Designing an antibody against a DUF1922 domain-containing protein

The target is a DUF1922 domain-containing protein from Methanomicrobiales.

Target sequence: MNSCTYYTYIVYLIIRCPGCLSFTYVDKYQKWKLCPVCSETINPGKVQVYLDVETPSEAEIITRQLQKYLKEKRKKDLDEEEIQQIREEYAGWVRSHPPV

Starting antibody Fv, with VH and VL each numbered sequentially: VH: QVQLVESGGGVVRPGRSLRLSCAASGFTFSSYSMNWVRQAPGKGLEWVAYINDDGSKKYYRDSVKGRFTISRDDSKNTLYLQMNSLRTEDTAVYYCAREYSSFWYRLFYLYYLEVWGLGTTVTVSS VL: DIVMTQSPLSLSVTPGEPASISCRSSQSLLNILGMYTVDWYLQKPGHSPQLLIYLGSNRASGVPDRFSGSGSGTEYTLKISRVEAEDVGVYYCMQSLDFPFTFGQGTKLEIK

Computed backbone of the complex, before any changes:
């Protein structure tokens, strides 16, 4: 039972555009993405994946909040500890809020 | 053991100043947002001030804006409340409180006051 | 400012019986994650406040399962399924959606 449902929640990849550094997301099966901000073509296989999320609405919310966080803290990127923390905490949040 | 201990309370006349301290131990102080909450004698709880983990954001209740300053010294694991132009209505027990902290909570602005200090009493009277 | 209104302000309960405390907010406390940003605190006589329930329904560490939080929209409830003598004190709701954080007036719980 658990192994069958795990594949349905890994659908979208949170990434950054290498050209403009905006956070965006891509379906995990997409081979390329056009950056919605600067129009650069992004190869998802060539960029860091920050987080795997289950839904496009989660991807949109998380992407927006990460961009706000970096602006508010005047940071250029997340550090490795922050990336590890969001992955762990998203996984914990998904477990307490399973899909319907 | 996580512990918060306030000090610096006392009896003062209106118009005077006091500085409250909150000594923190048992956790990485610099990773946490902190709050002051007060309670007038026989009254309910009243939030006073907030400071985030790196000190870049500070918020105050309207009745203390311009008179009170929240600050932190992470090298001393200490939270401060500088209280100027004290009024009789500032008479209260003052608590420091630590928020729960995680990156998820900071990212989504989730706040709750997980750990409370013992309180220090401020009396402003003529 | 978001106003939090508690009822009742005083409650006298026979040990072993349930208790219910409500809190109404002047606006929805729903955040972007779909969580209600209301917390519940207990202040026992002569003590500092302590957290009971955070973000609507989550029990803080060490809080007995006879305490539960619920609600939606602008109405939130703390329930104690069977009141014990140690539950005596003043209960406060607090909203944490927006600054300034605001508390309800408090509900004093006493044992009959």
């Amino acid at each position: 039972m658990n192994s069958c449902t795990y594949y349905t929640y890994i659908v979208y990849l949170i990434i950054r555009c290498p050209g403009c550094l905006s956070f965006t997301y891509v379906d995990k099966y997409q081979k390329w993405k056009l950056c919605p901000v600067c129009s650069e073509t992004i190869n998802p296989g060539k960029v860091q994946v920050y987080l795997d999320v289950e839904t496009p609405s989660e991807a949109e919310i998380i992407t927006r909040q990460l961009q706000k966080y970096l602006k508010e803290k005047r940071k250029k990127d997340l550090d490795e500890e922050e990336i590890q923390q969001i992955r762990e905490e998203y996984a914990g949040w998904v477990r307490s809020h399973p899909p319907v | 053991q996580v512990q918060l201990v306030e000090s610096g309370g006392g009896v003062v006349r209106p118009g005077r100043s006091l500085r409250l301290s909150c000594a923190a131990s048992g956790f990485t102080f610099s990773s946490y947002s902190m709050n002051w909450v007060r309670q007038a004698p026989g009254k309910g709880l009243e939030w006073v001030a907030y400071i985030n983990d790196d000190g870049s954001k500070k918020y105050y209740r309207d009745s203390v804006k311009g008179r009170f300053t929240i600050s932190r010294d992470d090298s001393k694991n200490t939270l401060y409340l500088q209280m100027n132009s004290l009024r009789t209505e500032d008479t209260a027990v003052y608590y420091c409180a630590r928020e729960y902290s995680s990156f998820w909570y900071r990212l989504f602005y989730l706040y709750y006051l997980e750990v409370w200090g013992l309180g220090t009493t401020v009396t402003v009277s003529s | 400012d978001i106003v939090m209104t508690q009822s009742p302000l005083s409650l006298s309960v026979t040990p072993g019986e349930p208790a219910s405390i409500s809190c109404r907010s002047s606006q929805s406390l729903l955040n972007i994650l779909g969580m209600y940003t209301v917390d519940w605190y207990l202040q026992k006589p002569g003590h500092s406040p302590q957290l009971l329930i955070y973000l609507g329904s989550n029990r803080a560490s060490g809080v007995p399962d006879r305490f539960s939080g619920s609600g939606s929209g602008t109405e939130y409830t703390l329930k104690i399924s069977r009141v014990e003598a140690e539950d005596v004190g003043v209960y406060y709701c607090m909203q944490s959606l927006d600054f300034p954080f605001t508390f309800g007036q408090g509900t004093k719980l006493e044992i009959k």

All structures and effects on binding described here are computed predictions, not measurements.

1. What happens when VH phenylalanine 103 goes to leucine, tryptophan 104 to phenylalanine and leucine 113 to isoleucine, all in CDR-H3? Predicted affinity is lower, so the starting design remains the reference, the best so far and the base for further substitutions. Position 103 loses target Leu66 and Gln85, while 104 loses target Ile62, Ile86 and a backbone hydrogen bond to Glu89. Position 113 has no lasting contact either way. The smaller side chains probably cover the target's helices less fully.

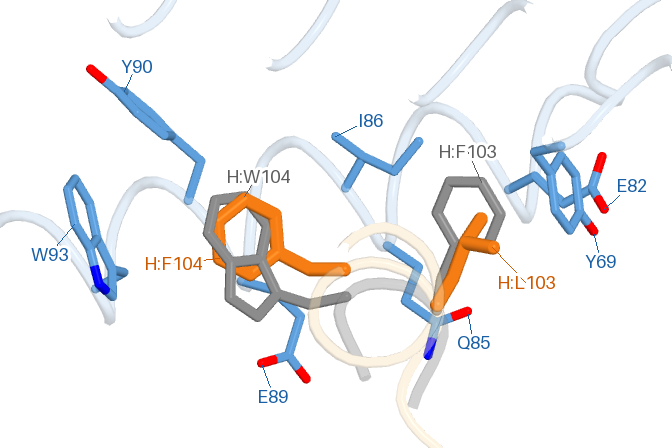
VH phenylalanine 103 to leucine and tryptophan 104 to phenylalanine, with old side chains gray, new ones orange, and target residues including Tyr69, Ile86 and Trp93 blue. In every panel, a dashed line is a polar contact in that particular model; the text goes by what most predictions agree on, which may be fewer bonds.

2. How does the design fare with VH phenylalanine 103 to asparagine, tyrosine 105 to phenylalanine and arginine 106 to serine? The modelled interaction gets much weaker, and no reliable bound arrangement emerges. In the reference, VH Tyr105 and Arg106 only graze the target, whereas Phe103 lies against target Leu66, Tyr69, Glu82, Gln85 and Ile86. Trading that ring for a small polar amide is the likeliest cause, though it is not isolated here.

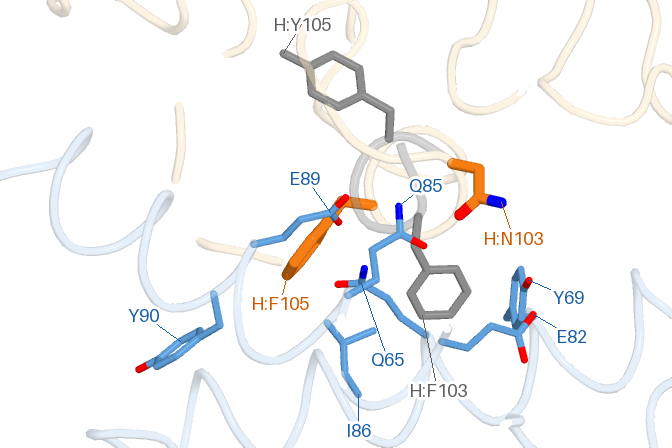
VH phenylalanine 103 to asparagine and tyrosine 105 to phenylalanine, near target Tyr69, Ile86 and Glu89.

3. What follows from VH aspartate 54 to glutamate, tryptophan 104 to asparagine and leucine 107 to serine? Predicted affinity is far lower, with the antibody's placement uncertain. Glutamate keeps the charge that VH Asp54, in CDR-H2, pairs with target Lys73. The other substitutions remove nonpolar surface that covered target residues such as Leu66, Tyr69, Tyr90 and Trp93, which plausibly matters more.

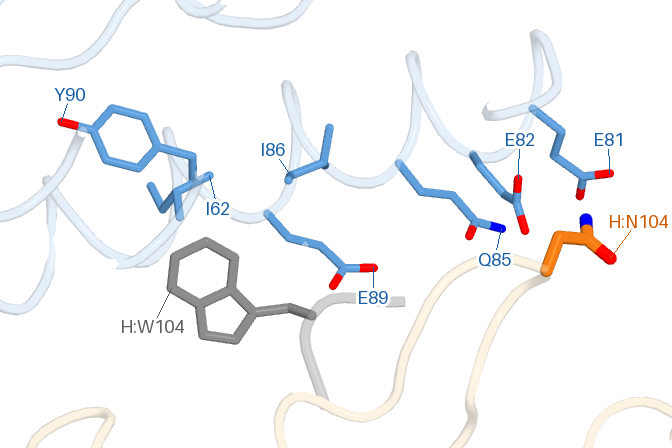
VH tryptophan 104 to asparagine, overlaid on the reference pose near target Ile62, Ile86 and Tyr90.

4. What does VL isoleucine 32 to methionine do in CDR-L1? The modelled interaction gets stronger, and this design becomes the reference. Isoleucine rested against target Gln65, and methionine keeps that contact while also reaching Ile61. Its longer, flexible side chain seems well suited to extending onto this nonpolar part of the helix.

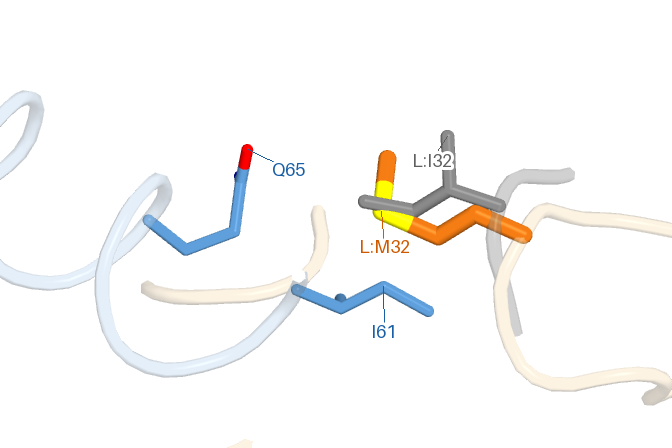
VL isoleucine 32 to methionine, beside target Ile61 and Gln65.

5. What comes of VH phenylalanine 103 to valine and leucine 107 to isoleucine, with VL leucine 33 to tyrosine? Predicted affinity is much lower. VH Val103 gives up target Leu66, Leu78 and Gln85, while VH Ile107 keeps leucine's contacts. VL Tyr33 leaves target Trp93 for Ile61 and Gln65, hydrogen bonding to the latter. The new contacts apparently cannot make up for the lost packing.

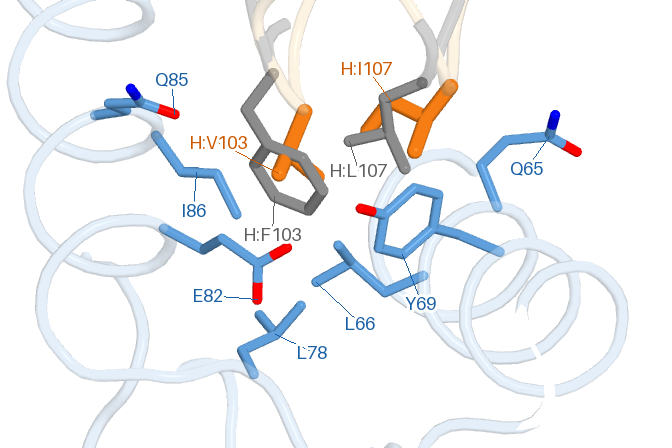
VH phenylalanine 103 to valine and leucine 107 to isoleucine, near target Leu66, Tyr69 and Leu78.

6. What is the effect of VH leucine 107 to valine, with VL leucine 33 to methionine and asparagine 58 to glutamine? The result is a much weaker modelled interaction. The shorter VH Val107 still meets target Gln65 and Tyr69 but misses Leu66. VL Met33 shifts from target Trp93 to Ile61, and VL Gln58, in CDR-L2, just brushes target His97. Lost hydrophobic contact may be responsible, but the blame cannot be divided.

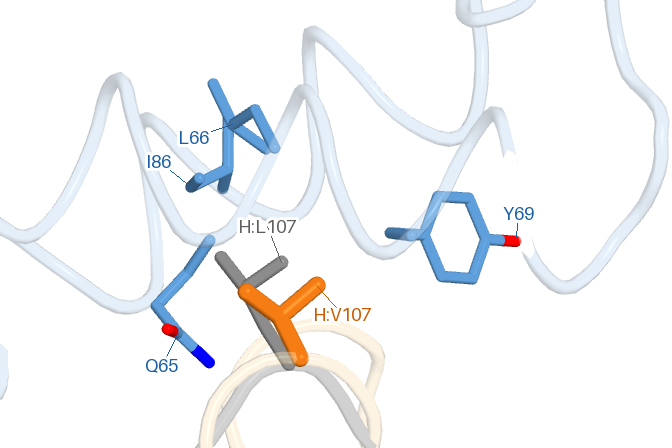
VH leucine 107 to valine, with target Gln65, Leu66, Tyr69 and Ile86.

7. How about VH phenylalanine 108 to aspartate and tyrosine 109 to lysine, with VL methionine 32 to asparagine? Predicted affinity is far lower, and the complex has no dependable geometry. VH Phe108 covered target Ile61, Ile62 and Gln65, with VL Met32 alongside, and polar replacements probably suit that patch poorly. VH Tyr109 hydrogen bonded to target Lys68 and Glu72, so a lysine there could meet repulsion as well as attraction.

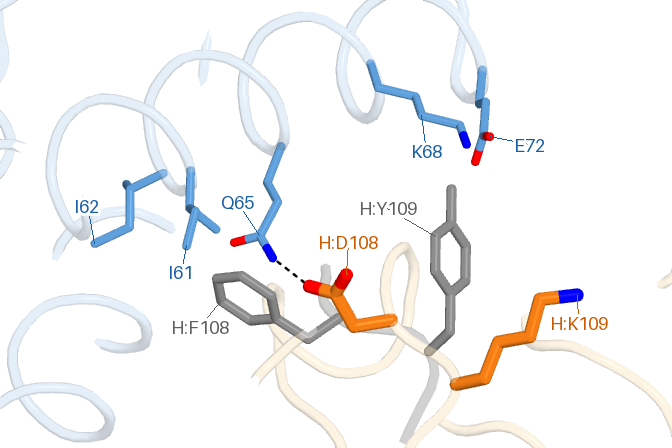
VH phenylalanine 108 to aspartate and tyrosine 109 to lysine, near target Ile61, Ile62, Lys68 and Glu72.

8. What does VH tryptophan 104 to leucine do? The modelled interaction gets much weaker. Leucine holds on to target Glu89 and Trp93 but no longer reaches Ile62, Ile86 or Tyr90, and VH Leu107 loses its backbone hydrogen bond to target Gln65. New backbone hydrogen bonds from VH 103 and 104 to target Glu89 seem, in this setting, a poor exchange for the broad indole ring.

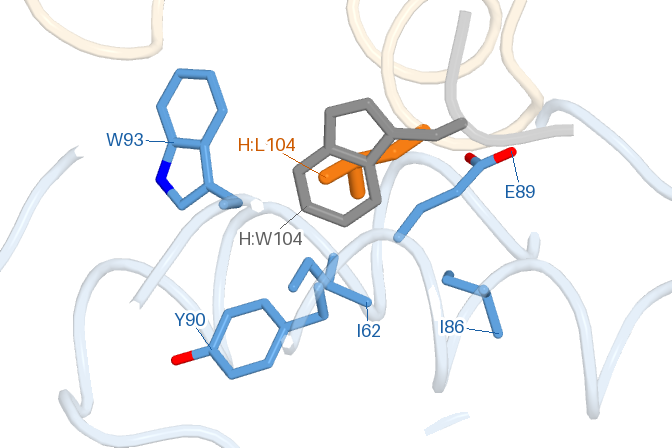
VH tryptophan 104 to leucine, among target Ile62, Ile86, Glu89, Tyr90 and Trp93.

9. Where do VH phenylalanine 103 to tyrosine, tyrosine 105 to histidine and leucine 107 to tryptophan lead? They give far lower predicted affinity and no trustworthy placement. In the reference, VH Tyr105 is peripheral, but Phe103 and Leu107 both press on target Leu66 and Tyr69. Enlarging both may crowd the surface they share.

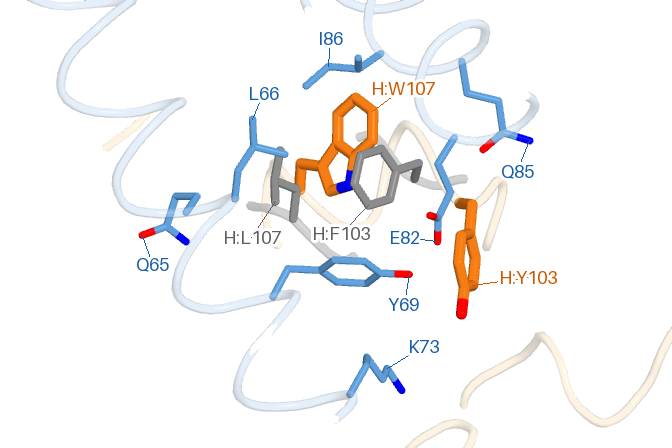
VH leucine 107 to tryptophan and phenylalanine 103 to tyrosine, overlaid on the reference pose near target Leu66 and Tyr69.

10. What happens with VH lysine 57 to leucine, tryptophan 104 to arginine and arginine 106 to glycine? The modelled interaction is much weaker, leaving the binding mode unresolved. Leucine cannot keep the salt bridge from VH Lys57 to target Glu72, arginine brings charge to the largely hydrophobic site of VH Trp104, and glycine may loosen CDR-H3. Any of these could contribute.

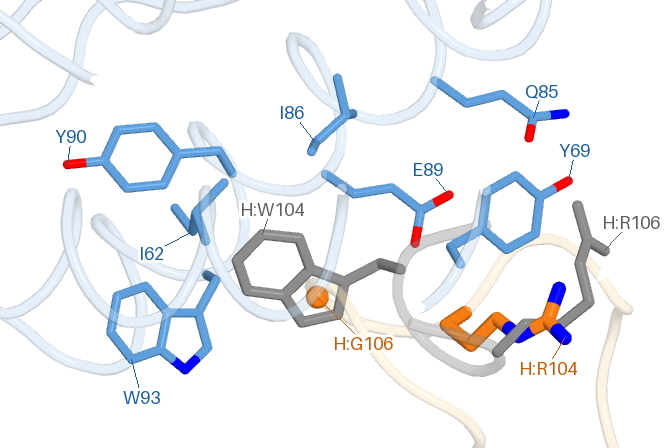
VH tryptophan 104 to arginine and arginine 106 to glycine, overlaid on the reference pose near target Gln85, Tyr90 and Trp93.

11. How does VH leucine 107 to valine fare by itself? Predicted affinity is lower. Valine keeps the backbone hydrogen bond to target Gln65 and the packing against Gln65, Leu66 and Tyr69, so its own contacts do not explain the result. Elsewhere, VH Trp104 loses target Ile62 and VL Leu33 loses target Trp93, suggesting that the shorter, beta-branched residue changes how the loops settle.

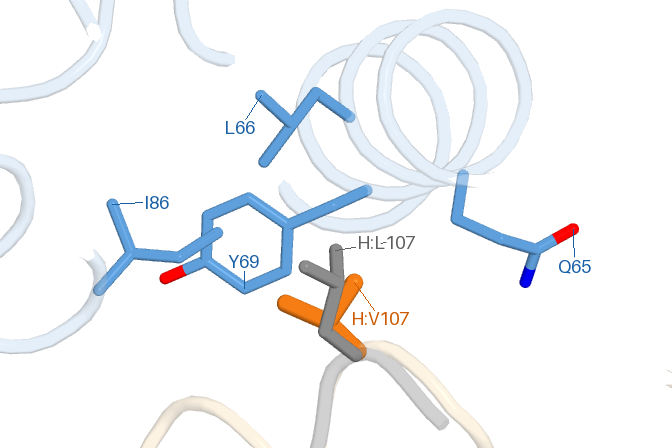
VH leucine 107 to valine, beside target Gln65, Leu66 and Tyr69.

12. How does VH phenylalanine 103 to tyrosine fare by itself? The modelled interaction gets far weaker, and the antibody cannot be placed with confidence. The only addition is a hydroxyl on a ring that sat among target Leu66, Tyr69, Leu78 and Ile86. That group may lack room or a hydrogen-bonding partner, and it could be enough to account for design 9.

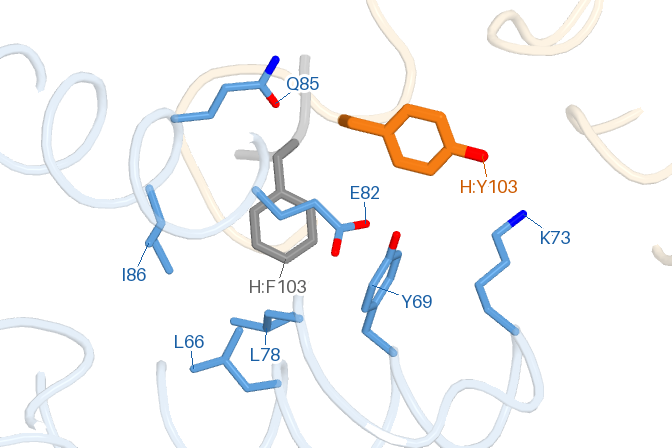
VH phenylalanine 103 to tyrosine, overlaid on the reference pose among target Leu66, Tyr69, Leu78 and Ile86.

13. What comes of VH aspartate 54 to tyrosine, tryptophan 104 to arginine and leucine 107 to serine? Predicted affinity is much lower, with no credible complex to inspect. VH 54 loses the charge that paired with target Lys73. As in design 3, VH 104 and 107 both turn polar, which probably undermines the hydrophobic centre of the interface.

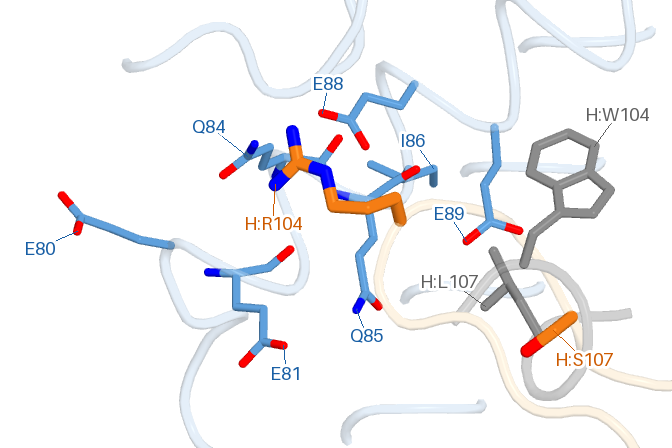
VH tryptophan 104 to arginine and leucine 107 to serine, overlaid on the reference pose near target Gln85, Ile86 and Glu89.

14. What follows from VH tryptophan 104 to leucine and tyrosine 109 to glutamate, with VL asparagine 58 to glutamine? Predicted affinity is higher, making this the new reference. VH Leu104 loses target Ile62 and Ile86 but lies against Glu89, Tyr90 and Trp93, and both it and VH Phe103 gain backbone hydrogen bonds to Glu89. VH Glu109 trades hydrogen bonds with target Lys68 and Glu72 for packing against Gln65, while VL Gln58 gains contact with target His97. Since Leu104 alone does badly in design 8, one or both companions appear to compensate, perhaps by reseating CDR-H3.

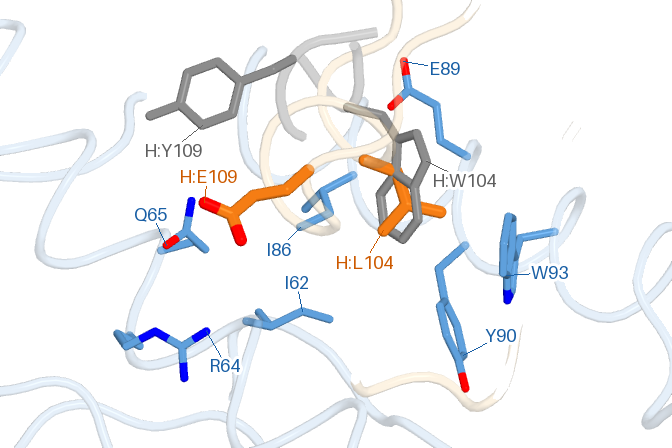
VH tryptophan 104 to leucine and tyrosine 109 to glutamate, near target Gln65, Glu89, Tyr90 and Trp93.

15. What is the effect of VH leucine 113 to isoleucine, with VL leucine 33 to methionine and methionine 35 to alanine? Predicted affinity is essentially unchanged, so the reference stays. VL Met33 adds target Ile61 to its contacts with Glu58 and Trp93, VL Ala35 nearly lets go of Trp93, and VH 113 still has no stable contact. Elsewhere, VH Phe103 regains target Ile86 while VH Arg106 loses a salt bridge to target Glu72. Gains and losses seem to cancel.

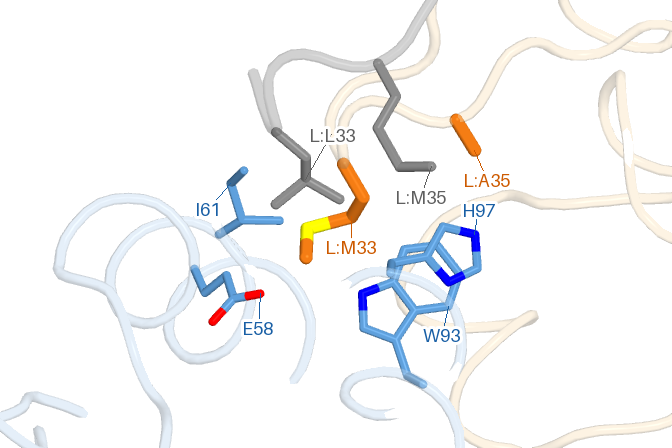
VL leucine 33 to methionine and methionine 35 to alanine, near target Glu58, Ile61 and Trp93.

16. What does VH leucine 104 to aspartate do? The modelled interaction gets much weaker, and no convincing bound structure remains. Leucine sat against target Glu89, Tyr90 and Trp93. Aspartate offers those rings little nonpolar surface and is probably repelled by the glutamate.

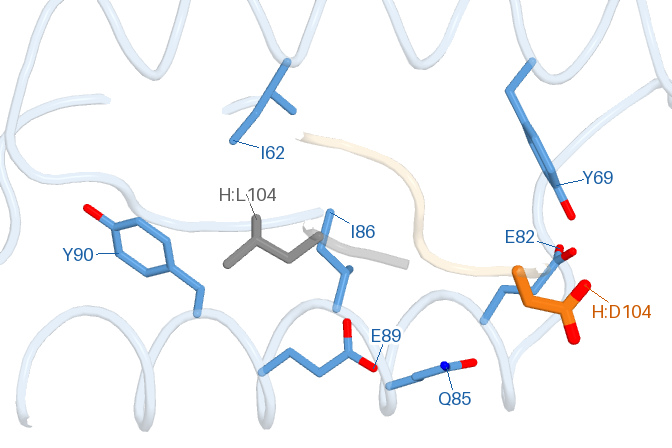
VH leucine 104 to aspartate, overlaid on the reference pose near target Ile86, Glu89 and Tyr90.

Design 14 is the best overall, with a confidently modelled interface and far higher predicted affinity than the start. It carries VH Leu104 and Glu109 with VL Met32 and Gln58.

Final sequence: VH: QVQLVESGGGVVRPGRSLRLSCAASGFTFSSYSMNWVRQAPGKGLEWVAYINDDGSKKYYRDSVKGRFTISRDDSKNTLYLQMNSLRTEDTAVYYCAREYSSFLYRLFELYYLEVWGLGTTVTVSS VL: DIVMTQSPLSLSVTPGEPASISCRSSQSLLNMLGMYTVDWYLQKPGHSPQLLIYLGSQRASGVPDRFSGSGSGTEYTLKISRVEAEDVGVYYCMQSLDFPFTFGQGTKLEIK

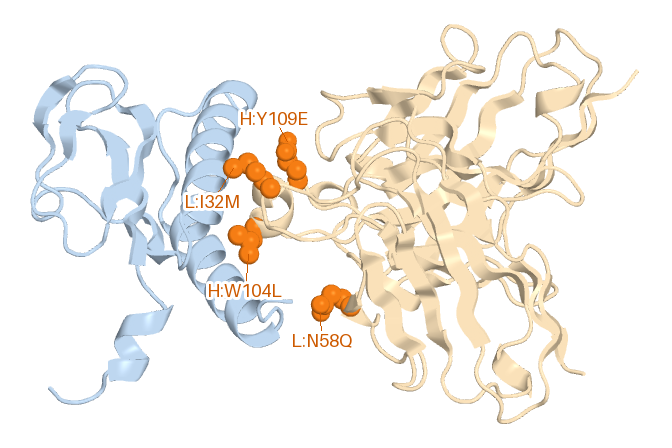
The final complex, with the target pale blue, the antibody pale orange and side chains that differ from the start as orange spheres.

The predictions favor a largely hydrophobic CDR-H3 laid across the target's helices. At VH 103 they favor phenylalanine, against target Tyr69 and Leu78, and even tyrosine is a poor substitute. Leucine suits VH 107, beside target Gln65 and Leu66, better than valine does. VH Phe108 covers target Ile61 and Ile62, though it is never varied alone. VH 104 calls for a hydrophobic side chain facing target Tyr90 and Trp93: tryptophan, or leucine when accompanied by VH Glu109 and VL Gln58.

Around this core, the favored design has VL Met32 reaching target Ile61, VL Leu33 and Met35 against target Trp93, and VL Gln58 beside target His97. It also keeps salt bridges from VH Asp53 and Asp54 to target Lys73, and pairs VH Lys57 and Arg106 with target Glu72, although their separate worth is untested. The predictions argue against charged or small polar residues in the core, against resizing VH 103 or 107, and against assuming that a substitution behaves the same alone as in combination.